Researcher: The target is bacterial dihydrofolate reductase: MNPTISIIAAISKNRVIGNNNKLLWHIREDFARFKKITSGHPVIMGRKTFESIGKPLSNRTNIIITHDVNYKTEGCLVVHSLKEAIEIAKGKEIFIIGGGQIYKQAIALADKLYLTVIKKDFTGDTYFPDYSRFKKVIYQKDGKSGDLEYTFLELTT

The starting minibinder is: MTLEEFERLSVEDAARELERILEGAEERLGVPINKKRGREIIELYAEWAREGLVTPRQMAEGVIMFIEL

Modeller: All structures and binding outcomes discussed here are computed, not measured.

Researcher: How does V31K/M65S affect the binder's affinity for the target?

Modeller: Predicted affinity falls sharply. In the starting design, the binder's loop residue V31 rests on target P56, and M65 in its fourth helix lies against target R28 and F31. The variant has no reliable docked position. Both substitutions replace hydrophobic packing groups with polar ones, and either could be responsible.

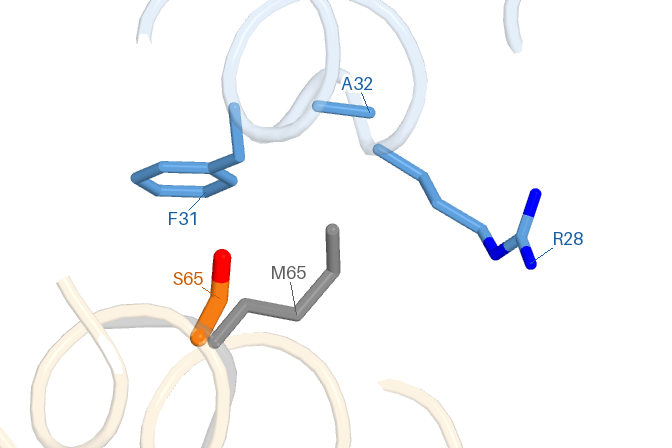
M65S near target R28, F31 and A32, overlaid on the earlier pose, with the old side chain gray, the new one orange and target residues blue. Only one of the repeated predictions is pictured each time, with dashes for its possible hydrogen bonds; the description keeps to bonds found in a majority of the models.

Researcher: Does R37N/L69V enhance binding?

Modeller: No, it greatly reduces predicted binding. R37, in the binder's third helix, hydrogen-bonds to target S52 and lies against G54. The terminal L69 touches target F34 and L57, with a backbone hydrogen bond to R60. Both replacements are shorter and may not reach these partners, and the complex becomes uncertain.

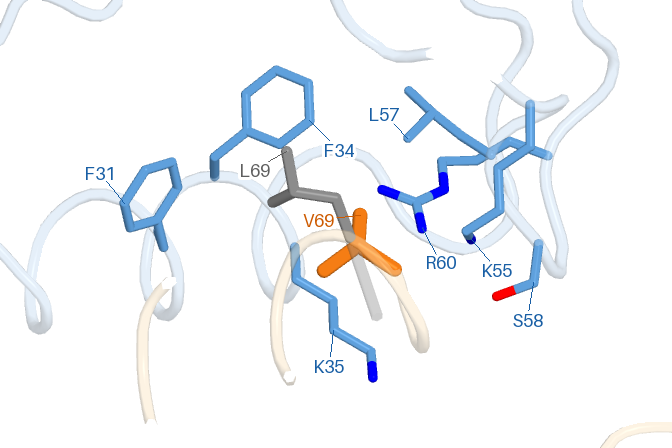
L69V with target F31, F34, L57 and R60.

Researcher: Does V31K/M65T compromise binding relative to the current lead?

Modeller: Yes, severely, in the prediction. Threonine has one more methyl group than serine but still lacks methionine's reach toward target R28 and F31, and again no convincing complex forms. Since V31K appears in both attempts, we cannot pin the loss on position 65.

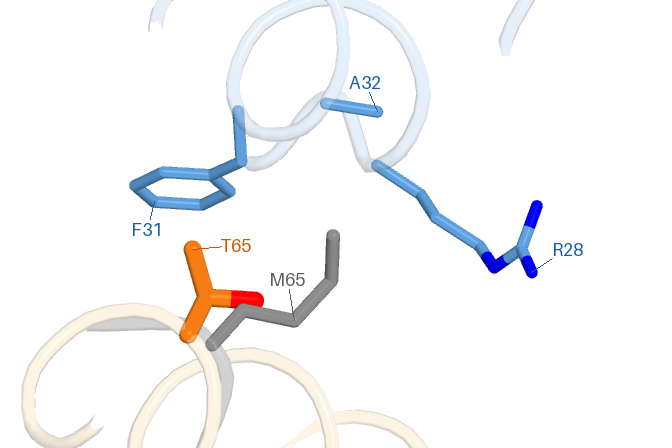
M65T overlaid on the earlier pose, near target R28, F31 and A32.

Researcher: What is the effect of Q58E/E68N?

Modeller: Predicted affinity decreases. In the binder's fourth helix, Q58 only grazes target H26, while E68 bonds to target K35 through its backbone. Asparagine could in principle keep that bond, so the contacts do not explain why the docking becomes unreliable.

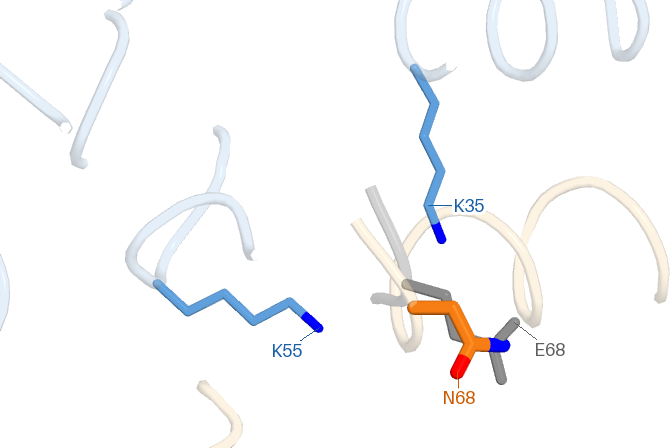
E68N with target K35 and K55.

Researcher: Does M65L/F66E improve binding?

Modeller: No, predicted binding is much weaker, with no trustworthy placement. The binder's F66, next to M65 in the fourth helix, sits against target F31, S52 and I53. Glutamate would bring a charge to that largely hydrophobic patch, which is probably costly, although leucine at 65 may also contribute.

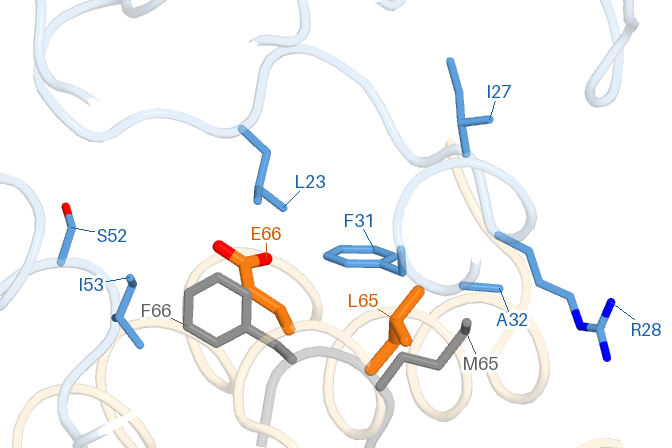
F66E and M65L overlaid on the earlier pose, near target L23, R28, F31, S52 and I53.

Researcher: Does F66T compromise binding?

Modeller: No, it is a predicted improvement and becomes the current lead. Threonine gives up the ring's packing and only brushes target F31 and K55, and the binder's Y45 loses its hydrogen bond to target H26. Those losses do not explain a gain. Perhaps the smaller side chain lets the rest of the binder seat more comfortably.

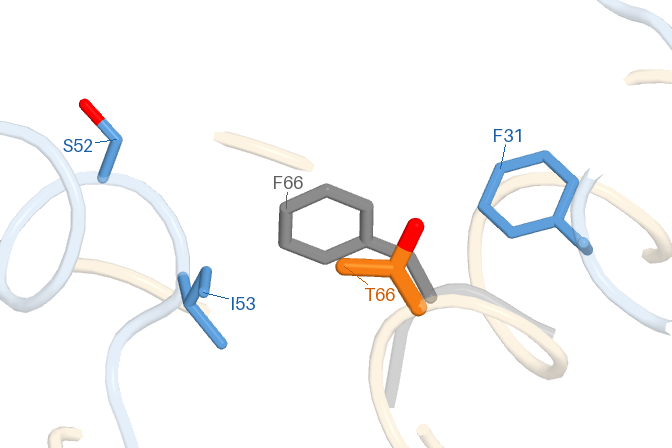
F66T with target F31, S52 and I53.

Researcher: How does Y45F/W48Y change affinity?

Modeller: Predicted affinity drops steeply, and the docking is no longer dependable. Both residues lie in the binder's third helix, where Y45 touches target L23 and W48 covers L23, L24 and W25. Both remain aromatic, but 45 loses its hydroxyl and 48 gets a smaller ring. Aromatic character alone seems insufficient along this loop.

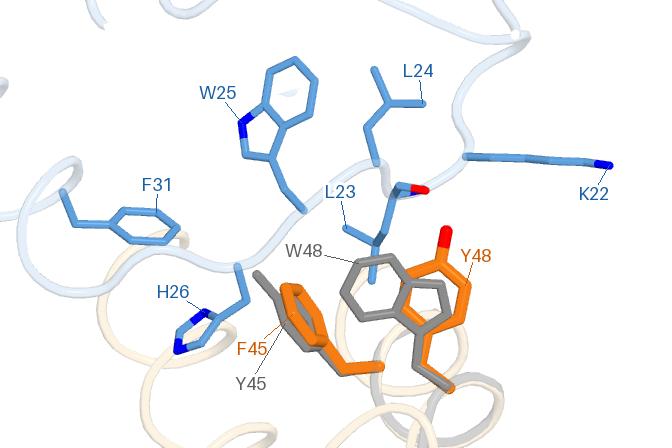
W48Y and Y45F overlaid on the earlier pose, near target L23, L24, W25 and H26.

Researcher: Does L29V enhance binding?

Modeller: No, it strongly reduces predicted binding and leaves the complex poorly defined. L29, in the binder's second helix, leans on target K55. Valine is shorter and less comfortable in a helix, so it may lose that contact or disturb the binder's own fold.

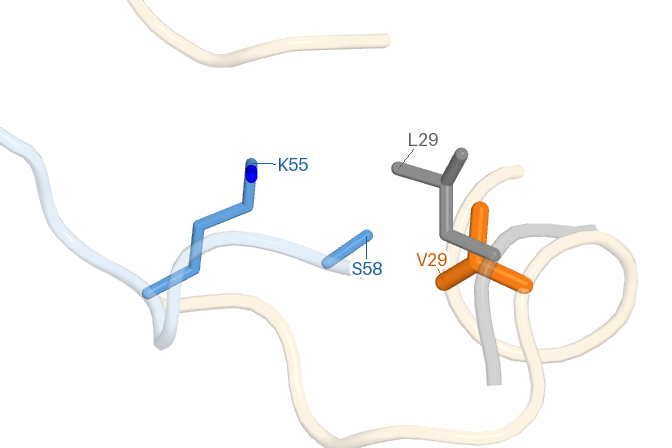
L29V overlaid on the earlier pose, near target K55 and S58.

Researcher: Does R37Q/L69Y compromise binding?

Modeller: Yes, the predicted loss is large. In the current lead, R37 hydrogen-bonds to target N21 and the S52 backbone. L69 nestles among target F31, F34 and L57, while its backbone bonds to K55, S58 and R60. Glutamine lacks arginine's reach and charge, and tyrosine may crowd the leucine's site, but the variant docks too uncertainly to tell.

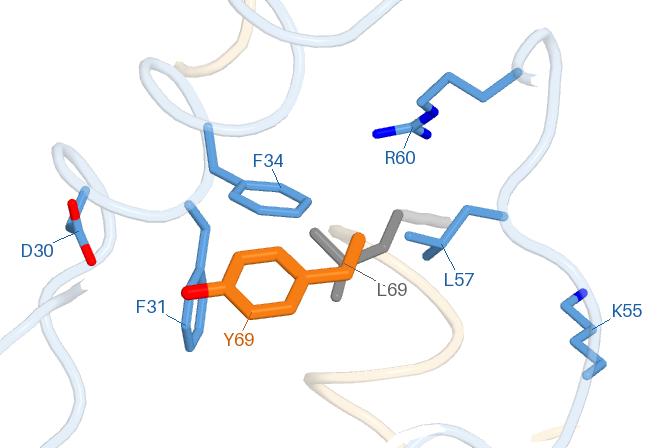
L69Y with target F31, F34, L57 and R60.

Researcher: What does I33S/T66F do to affinity?

Modeller: Predicted affinity decreases greatly, with no credible docked arrangement. Restoring phenylalanine at 66 undoes the earlier gain and makes this the starting design plus I33S. Because the starting design does dock, the serine is implicated too. The binder's loop residue I33 lies against target K55, probably using hydrophobic surface that serine lacks.

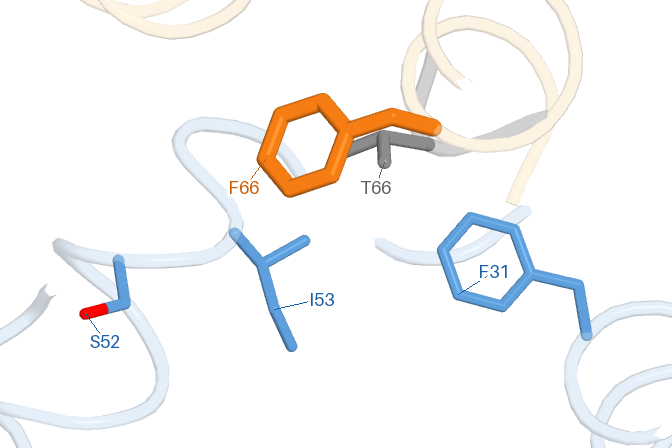
T66F with target F31, S52 and I53.

Researcher: Does R37W/I41L strengthen binding?

Modeller: No, it reduces predicted binding. Tryptophan lies across target I53, G54 and K55 but gives up arginine's hydrogen bonds to N21 and S52. One helical turn away, the binder's I41 skims target S52 and I53, whereas leucine makes no lasting contact. The binder's N34 also loses its backbone bond to target G54. The new packing apparently cannot make up for these losses.

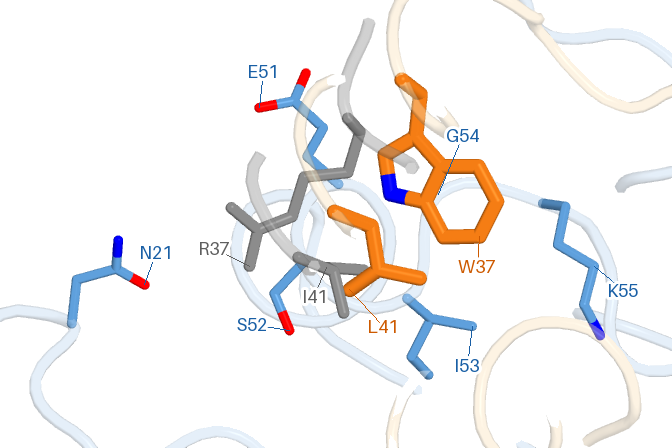
R37W and I41L with target N21, S52, I53, G54 and K55.

Researcher: Does I41Y/L69F compromise binding?

Modeller: Yes, predicted binding is far weaker, and no clear placement emerges. Tyrosine adds bulk where I41 just reaches target S52 and I53, and phenylalanine enlarges the group among target F31, F34 and L57. Crowding at either site is plausible.

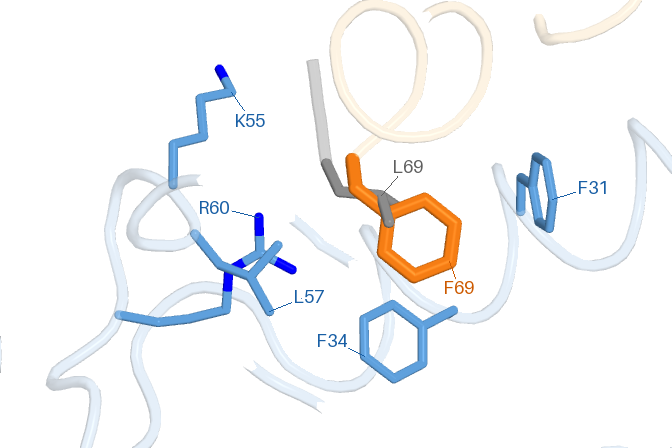
L69F with target F31, F34 and L57.

Researcher: What is the effect of R37Q/Q58S?

Modeller: Predicted affinity falls a long way, and the docking is again unresolved. The binder's Q58 has only a glancing contact with target H26, so losing arginine's bonds to target N21 and S52 is the likelier cause. That fits the other variants at 37, though each carries a second substitution.

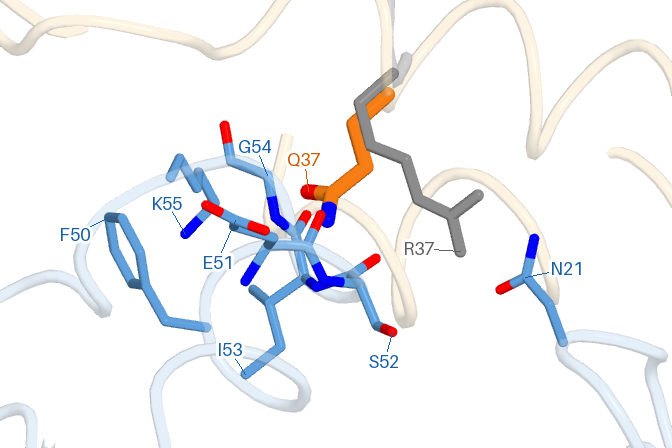
R37Q overlaid on the earlier pose, near target N21, S52 and G54.

Researcher: Does L44Q/T66I enhance binding?

Modeller: Yes, it enhances predicted binding, and both substitutions enter the current lead. Glutamine in the third helix keeps leucine's contact with target L23 and adds a hydrogen bond to its backbone. Isoleucine at 66 fits against target L23 and F31, offering more hydrophobic surface than threonine with less bulk than phenylalanine. The binder's Y45 regains its bond to target H26, although R37 loses its bond to N21, V31 leaves K55 and L69 leaves F34. Either substitution, or both, could supply the gain.

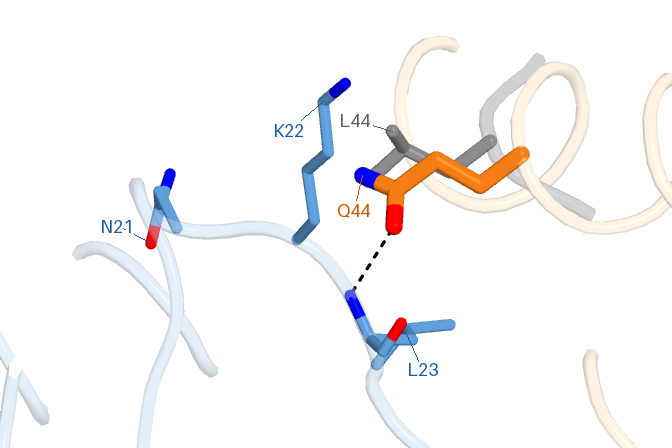
L44Q with target N21, K22 and L23.

Researcher: Does E51R/M65D compromise binding?

Modeller: No, it is a predicted improvement, and the pair is carried forward. Methionine at 65 packs against target R28, F31 and A32. Aspartate keeps the F31 contact, forms a salt bridge with R28 and hydrogen-bonds to H26, so its charge suits this basic edge. The binder's L69 also returns to target F34. Binder position 51, in the third helix, makes no stable contact before or after. The new bonds are the obvious explanation, but an indirect effect of E51R remains possible.

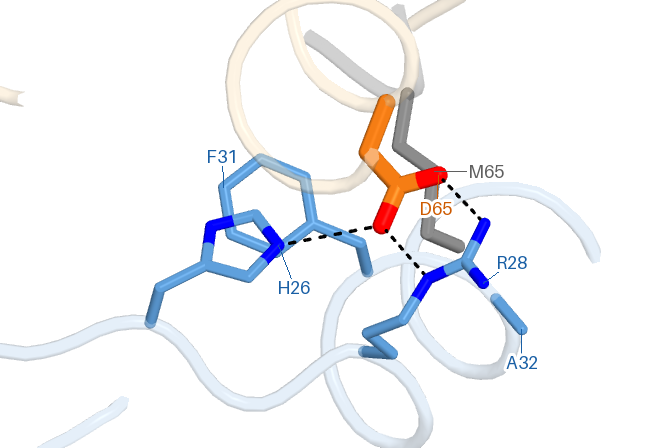
M65D with target H26, R28, F31 and A32.

Researcher: How does N34R/G62W affect affinity?

Modeller: Predicted affinity decreases. Arginine in the binder's loop keeps the backbone bond to target G54 and also touches target E51. In the fourth helix, G62 scarcely meets target H26, while tryptophan lies against H26 and R28. The binder's I41 gains contact with target L23 as well. These additions do not account for the decline, and show that more contact need not be better.

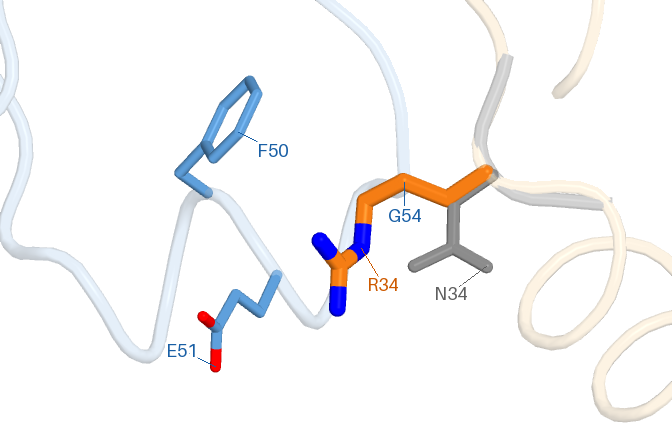
N34R with target F50, E51 and G54.

Researcher: Does W48F/G62R enhance binding?

Modeller: No, it greatly reduces predicted binding. Phenylalanine loses tryptophan's hold on target L23, L24 and W25, while arginine at 62 rests on target H26. The binder's Q44 loses its bond to target L23, Y45 its packing on H26, and E61 its salt bridge with R28. A few packing gains at target K55 and R28 do not compensate. The smaller ring may loosen this side of the interface, and a positive charge near target R28 may add to the damage.

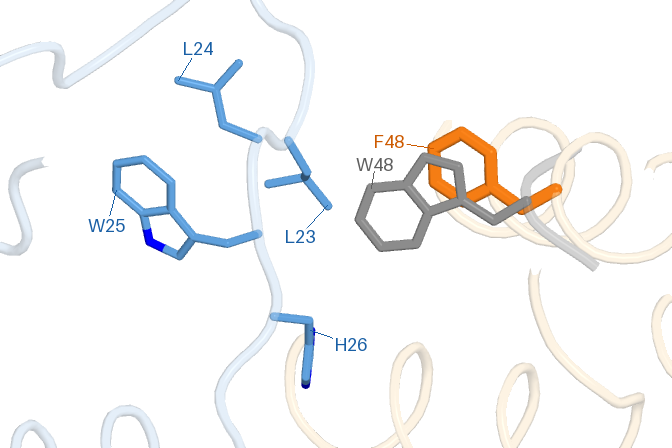
W48F with target L23, L24, W25 and H26.

Researcher: Which design is best overall?

Modeller: The one carrying L44Q/E51R/M65D/F66I relative to the start. Its predicted binding is far better than the starting design's, and its interface is modelled with confidence: MTLEEFERLSVEDAARELERILEGAEERLGVPINKKRGREIIEQYAEWARRGLVTPRQMAEGVIDIIEL

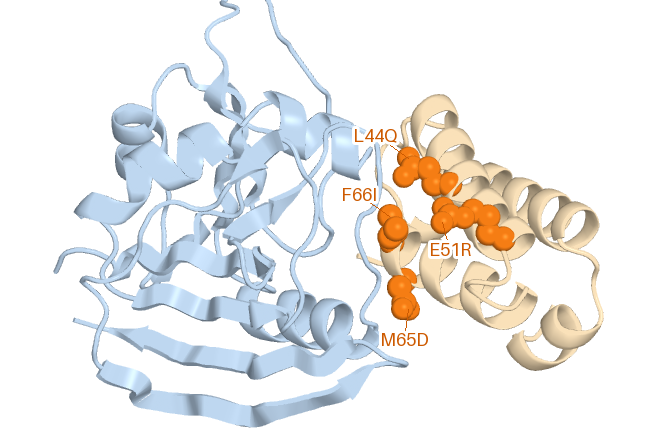
The final complex, with the target pale blue, the binder pale orange and side chains that differ from the start shown as orange spheres.

Researcher: What does this target want from a binder?

Modeller: Along the target's L23 to H26 loop, the predictions favor a broad tryptophan at binder position 48, tyrosine at 45 to bond with H26, and glutamine at 44 to reach the L23 backbone. Near target R28, they favor the acidic pair E61 and D65. Around target F31, they favor medium-sized aliphatic groups, with I66 also touching L23, and L69 reaching F34 and L57.

Along target S52 to P56, they favor the long hydrogen-bond donor R37, packing from binder P32 and I33, and the backbone bond from N34 to target G54. Backbone bonds from binder residues 67 to 69 secure the end of the chain against target K55, K35 and R60.

The predictions argue against shortening L29 or I33, replacing R37 or L69, shrinking W48, putting phenylalanine or glutamate at 66, and adding bulk at 62. Most of these cautions come from paired substitutions, so they are less certain for any single position.